Design review of a nanobody against a Chryseobacterium Lrp/AsnC family regulator

The starting design was a 126-residue nanobody (VHH) that sat with CDR2 across the target's strands and CDR3 along a strand edge. The target was an Lrp/AsnC family transcriptional regulator from an unclassified Chryseobacterium, possibly a single domain of it. Every structure and binding effect described here was predicted by computation, not measured.

Target: MTVFAQIQLKEHQQKALLSFMNEASKISEVMECYHMTGAFDILLKVCVKDMEEYTAVISNKLSNLPFVGTIQSVFVLTEAKRELGYDIQ

Starting design: QVQLVESGGGLVQPGGSLRLSCAASGSLSDDSLHGWYRQAPGKQRELVAHIFAGVVTYYADSVKGRFTISRDNAKNTVYLQMNSLKPEDTAVYYCNERRLLVVRKGRPTGGGGESWGQGTQVTVSS

Predicted structure:
């Protein structure tokens, strides 16, 4: 199950951004961490077994990241029904 | 550097629809953010919508529910479907591609690239 977490940081200086991305990349459920521009600062690609595990990742890991402001989740429902490893990336 | 060419602009009545296309000179990267911006006369350029990975979308509050961004990897094209158009939507619309900095397993890659199209005029006139 893949979830994209959209994150706004409380601070937008380069040091805050790099600190956040470094800590987020240490979380085992976080596959990719993107620096965005525009409406939010960071996009995390999070892979979990189910919604219960995702909720735990938010509460126990993502919310503890430095400078975290807001988190909004986008769920990829079609991945629950398809083989995600087929696409060559 | 990727080249972007917008099309689909024009004159339309209030309440009408237009579909903007942004054709890229190469493959659409999954590590890139693709967006539409607009600039009305006397105003600053503003973000309208963006799409990442074909599934993560954002819309400005002024266009939510009326505009839809999408991409077609086979055609290397990003679309903006604009419905229920208002005079306030009159602007030059620009497509944009930004290569994102990504960290995978502690390794940073990407970043450092941004491309803009030349713009397409949308005029909503009663």
């Amino acid at each position: 199950m893949t979830v994209f977490a959209q994150i706004q940081l409380k601070e937008h200086q380069q040091k805050a951004l790099l600190s956040f991305m470094n800590e987020a990349s240490k979380i085992s459920e976080v596959m990719e961490c993107y620096h965005m521009t525009g409406a939010f600062d960071i996009l995390l690609k999070v892979c979990v077994k189910d919604m219960e595990e995702y909720t735990a990742v938010i509460s126990n890991k993502l919310s503890n990241l430095p400078f975290v402001g807001t988190i909004q989740s986008v769920f990829v429902l079609t991945e629950a029904k398809r083989e995600l490893g087929y696409d060559i990336q | 550097q990727v080249q972007l060419v917008e099309s689909g602009g024009g004159l339309v009545q209030p309440g009408g629809s237009l579909r903007l296309s942004c054709a890229a000179s190469g493959s659409l990267s999954d590590d890139s953010l693709h967006g539409w911006y607009r600039q009305a006369p006397g105003k600053q350029r503003e973000l309208v919508a963006h799409i990442f990975a074909g599934v993560v979308t954002y819309y400005a509050d002024s266009v939510k529910g009326r505009f839809t961004i999408s991409r077609d990897n086979a055609k290397n094209t990003v679309y903006l479907q604009m419905n229920s158009l208002k005079p306030e939507d009159t602007a030059v619309y620009y497509c944009n591609e930004r290569r994102l900095l990504v960290v995978r397993k502690g390794r940073p890659t990407g970043g450092g690239g941004e491309s803009w199209g030349q713009g397409t005029q949308v005029t909503v006139s009663s």

Residues are numbered sequentially along each chain, without an antibody scheme. In CDR3, L101 and V103 made backbone hydrogen bonds with target H35 and C33, and R104 formed a salt bridge with target E32. Binder residues D31, F52, L100, V102 and R104 gathered around target Y34, while the binder's V55 and V56 rested on target F4. In each round, a script edited the working design, meaning the best one so far.

Round 1. The edits were V to I at position 102 and G to D at position 106, both in CDR3. V102 had packed on target Y34, and G106 had grazed target S25. Predicted binding under these edits was severely impaired, and they were dropped. No reliable pose emerged. Isoleucine may have crowded Y34, or aspartate may have restricted a turn that needed glycine, but the effects could not be separated.

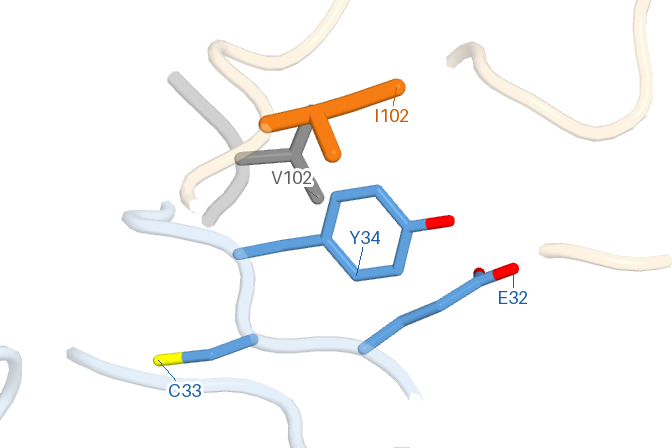
V to I at position 102 near target E32, C33 and Y34, with the old side chain gray, the new one orange and target residues blue. In every panel, a dashed line is a polar contact in that particular model; some don't hold up in repeat predictions, and the text doesn't count them.

Round 2. The edits were V to G at position 56 in CDR2 and L to V at position 100 in CDR3. V56 had lain against target F4, Q6 and L43, and L100 against target Y34 and M36. The predicted consequence was greatly weakened binding, so neither was kept. The variant had no convincing placement. Both edits trimmed hydrophobic side chains, and either could have left a gap.

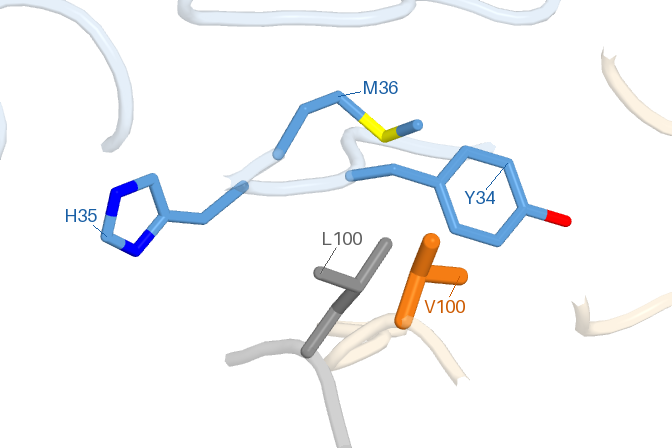
L to V at position 100, with target Y34, H35 and M36.

Round 3. The edit was R to Y at position 104 in CDR3, where arginine had paired with target E32 and hydrogen-bonded to target Y34. This edit tended to worsen predicted binding sharply and was discarded. Its pose was uncertain. Tyrosine can donate a hydrogen bond but has no positive charge, so losing the salt bridge was a likely cause.

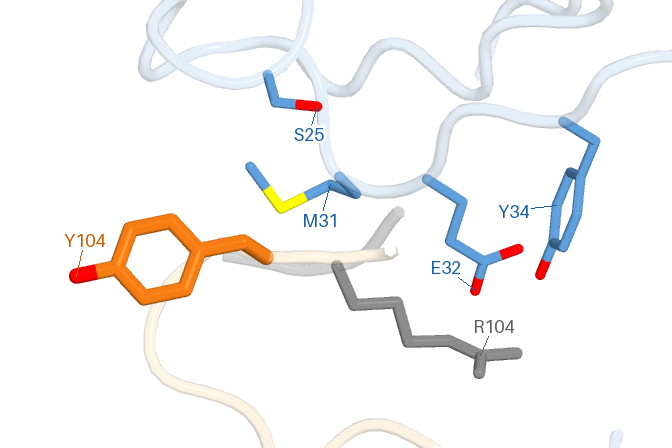
R to Y at position 104, with target S25, M31, E32 and Y34.

Round 4. The edit was F to R at position 52 in CDR2, whose ring had packed on target Y34 and L43. Relative to the working design, the variant was predicted to bind far worse, and F52 stayed. No dependable pose was found. A flexible, charged side chain was probably a poor substitute for a flat ring on this largely nonpolar patch.

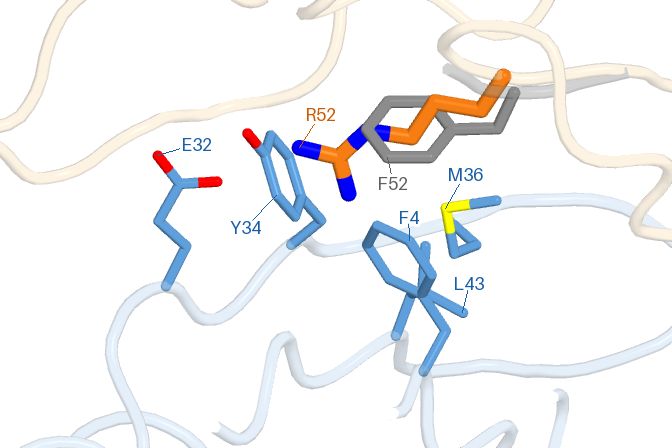
F to R at position 52, overlaid on the earlier pose, with target Y34, M36 and L43.

Round 5. The edit was D to T at position 30 in CDR1, where aspartate had only brushed target Y34. Computationally, the variant bound more favorably, and it became the working design. T30 made no lasting target contact, and the binder's R104 lost its hydrogen bond to target Y34. The contacts did not explain the gain.

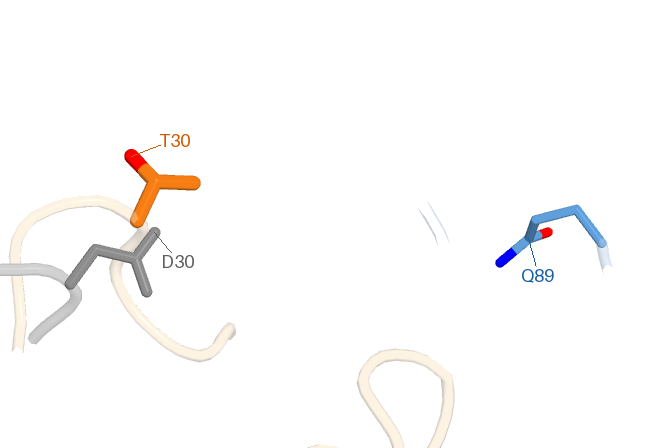
D to T at position 30, with target Q89.

Round 6. The edits were V to P at position 56 and Y to V at position 58, both in CDR2. V56 had by then been touching target F4, Q6, L43 and V74, and Y58 had rested on target A39. The computed binding verdict was much worse, and both were rejected. No pose could be trusted. Proline may have distorted the backbone, or valine may have been too short to reach A39.

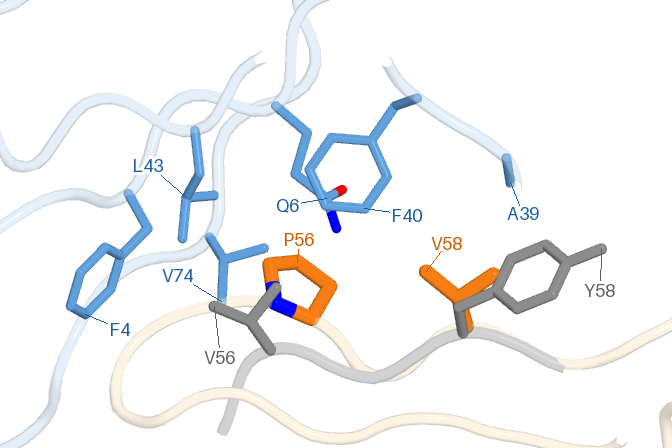
V to P at position 56 and Y to V at position 58, overlaid on the earlier pose, with target F4, Q6, A39 and L43.

Round 7. The edit was R to E at position 98 in CDR3, where arginine had scarcely met target T37. Predicted binding under this edit was roughly preserved, and the working design stood. E98 packed against T37 and hydrogen-bonded to it, and R104 regained its bond to target Y34. However, the binder's A53, V56 and V102 lost packing on target F4, L43 and E32, respectively. Gains and losses may have cancelled.

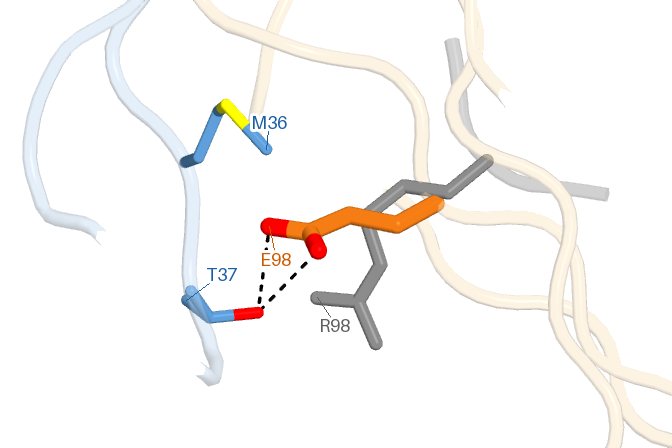
R to E at position 98, with target M36 and T37.

Round 8. The edit was L to M at position 100 in CDR3, where leucine had nestled against target Y34 and M36. The consequence was much weaker predicted binding, so leucine stayed. The modelled complex was unreliable. Methionine is also hydrophobic, but unbranched and more flexible, which suggested that this spot depended on leucine's shape.

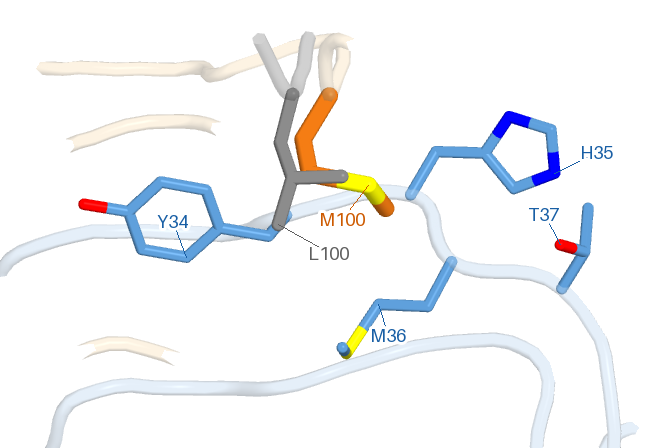
L to M at position 100, with target Y34, H35, M36 and T37.

Round 9. The edit was F to L at position 52, the CDR2 residue lying on target Y34 and L43. It lowered predicted binding steeply and was set aside. No credible pose remained. With both leucine and arginine faring badly here, the patch seemed to need the breadth of an aromatic ring as well as nonpolar character.

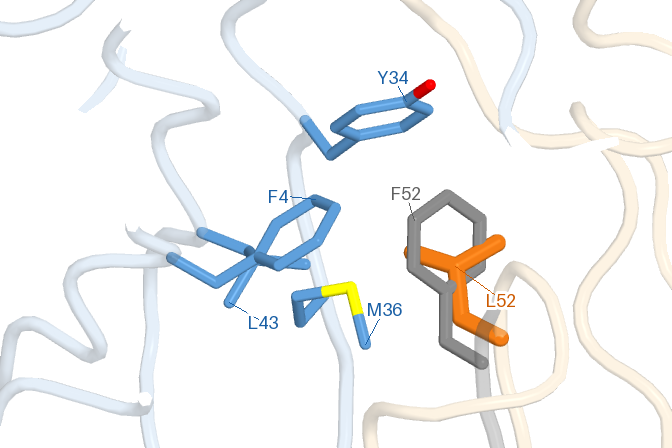
F to L at position 52, with target F4, Y34, M36 and L43.

Round 10. The edits were D to P at position 31 in CDR1 and L to F at position 101 in CDR3. D31 had packed on and hydrogen-bonded to target Y34, close to the like charge of target E32. L101 had paired its backbone with target H35. Against the working design, the variant was expected to bind far worse, and it was not kept. Its placement was doubtful. Proline could not have supplied aspartate's side-chain hydrogen bond, and phenylalanine may have crowded the strand pairing; either could have been responsible.

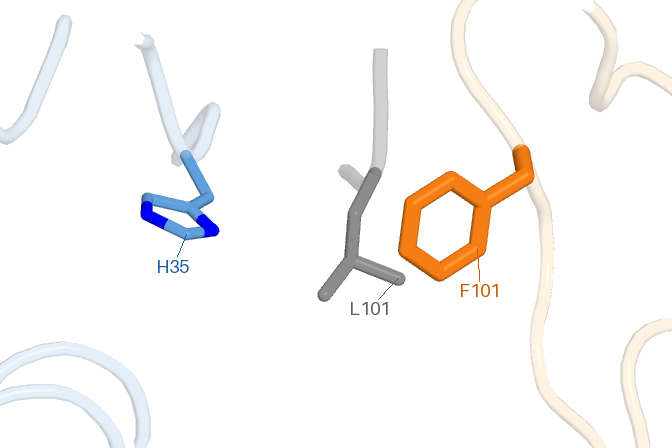
L to F at position 101, overlaid on the earlier pose, with target H35.

Round 11. The edit was A to P at position 53 in CDR2, where alanine had packed on target F4. Computationally, this variant bound less favorably, and alanine was retained. The pose shifted, leaving P53 hardly in contact with F4 and taking the binder's V56 off target F4, Q6 and L43. T57 gained packing on target F40 and R104 bonded to target Y34, apparently without making up the loss. Proline's rigid backbone probably reseated the loop.

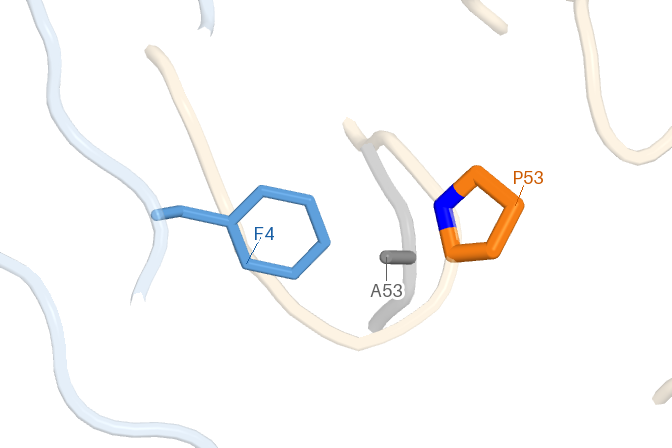
A to P at position 53, with target F4.

Round 12. The edits were S to V at position 32 in CDR1 and R to E at position 98 in CDR3. S32 had made no consistent target contact, and R98 had just skimmed target T37. The computed binding verdict was an improvement, and both were carried forward. E98 packed on target M36 and T37 and hydrogen-bonded to T37's side chain and backbone. The binder's L47 met target A39, and H50 and the T57 backbone bonded to target Q6. Meanwhile, A53 and V55 left target F4, and V56 left target L43. Since glutamate alone had changed little in round 7, V32 seemed to matter despite staying off the target, perhaps by shaping the loops. Whether it needed E98 was untested.

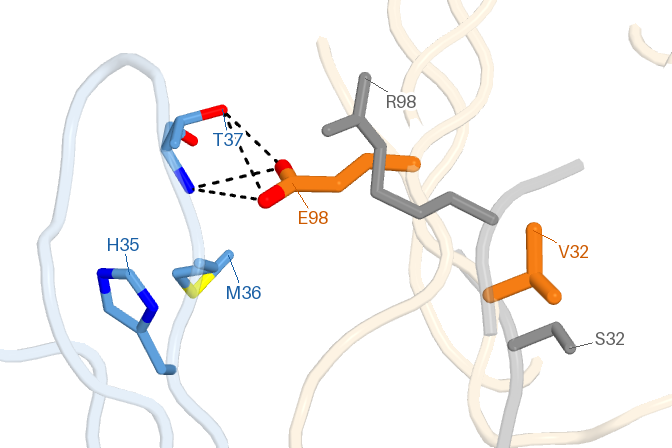
R to E at position 98 and S to V at position 32, with target H35, M36 and T37.

Round 13. The edit was E to N at position 114 in CDR3, where glutamate had lightly touched target T37. Predicted binding under this edit was improved, and it joined the working design. N114 touched T37 just as lightly, so the contacts offered no explanation. Removing a negative charge near the binder's E98 may have helped.

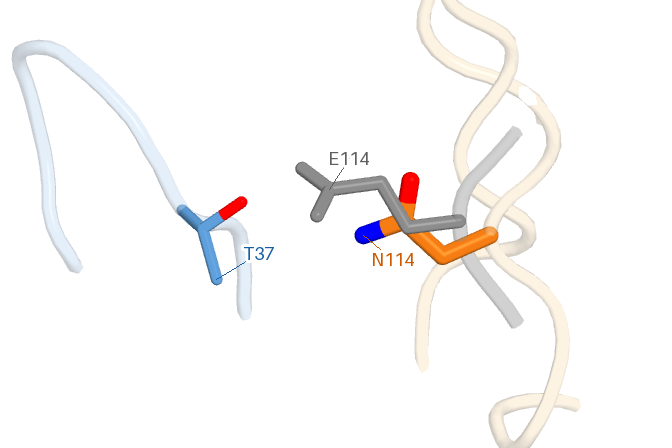
E to N at position 114, with target T37.

Round 14. The edits were F to L at position 52 in CDR2 and E back to R at position 98 in CDR3. F52 had covered target Y34 and L43, while E98 had packed on target M36 and hydrogen-bonded to target T37. The predicted consequence was drastically weakened binding, and the pair was dropped. No clear pose formed. The leucine edit alone had done similar damage in round 9, so this round said little about position 98.

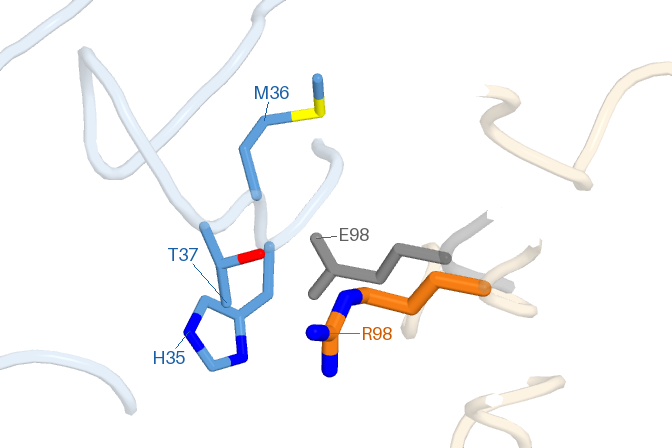
E to R at position 98, with target H35, M36 and T37.

Round 15. The edit was D to N at position 31 in CDR1, where aspartate had packed on and hydrogen-bonded to target Y34. It worsened predicted binding greatly, so aspartate stayed. N31 kept both interactions, although the binder's R104 lost its bond to Y34. That bond had also vanished in the favorable round 5, so the contacts did not account for the drop. Aspartate's charge may have helped organize the binder's loops.

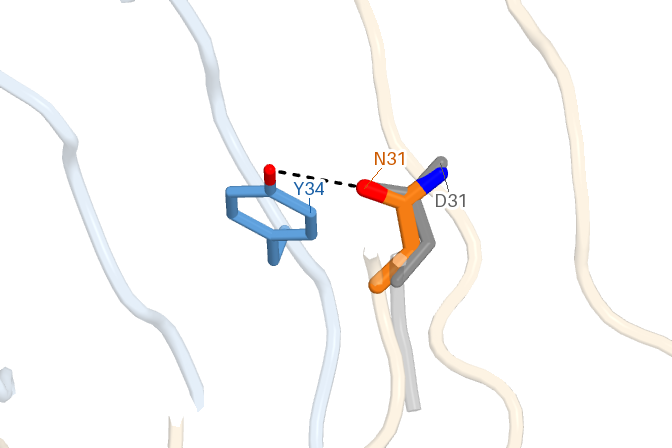
D to N at position 31, with target Y34.

Round 16. The edits were R to I at position 107 and P to Y at position 108, both in CDR3, where neither residue had held a target contact. Relative to the working design, the variant was predicted to bind better, and both were kept. I107 stayed clear of the target, while Y108 packed on target M21 and hydrogen-bonded to target N22. The binder's L101 and V103 regained packing on M21, and V103 also on target S25. Tyrosine's ring and hydroxyl plausibly suited this partly polar helix, though neither edit was tested alone.

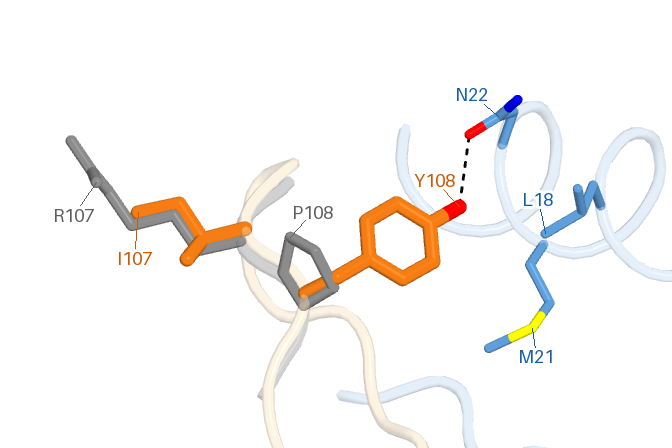
P to Y at position 108 and R to I at position 107, with target L18, M21 and N22.

The round 16 design was the best overall, with a confidently modelled interface and far better predicted binding than the start. It carried T30, V32, E98, I107, Y108 and N114.

Final design: QVQLVESGGGLVQPGGSLRLSCAASGSLSTDVLHGWYRQAPGKQRELVAHIFAGVVTYYADSVKGRFTISRDNAKNTVYLQMNSLKPEDTAVYYCNEERLLVVRKGIYTGGGGNSWGQGTQVTVSS

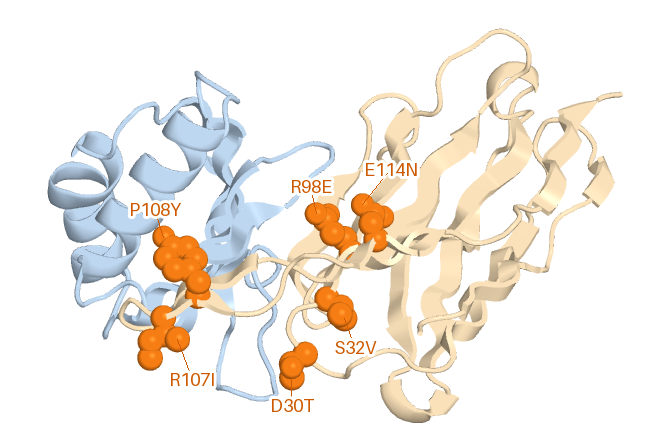
The final complex, with the target pale blue, the binder pale orange and side chains that differ from the start as orange spheres.

For this target, the predictions favored a binder whose CDR3 backbone paired with target C33 and H35 and whose side chains closely surrounded target Y34. On the binder, that meant an aromatic ring at 52, leucine at 100, a negative charge at 31 and arginine at 104 facing target E32. Valines at 56 and 102, tyrosine at 58 and leucine at 101 also looked worth keeping, though they were only changed in paired edits.

Around that core, the predictions favored glutamate at 98 toward target T37 when accompanied by valine at 32, and tyrosine at 108 toward target M21 and N22, together with isoleucine at 107. Neutral polar residues did better than acidic ones at 30 and 114. The edits to avoid were proline at 53 and replacements at 31, 52, 100 or 104, where even D to N, F to L and L to M brought large predicted losses.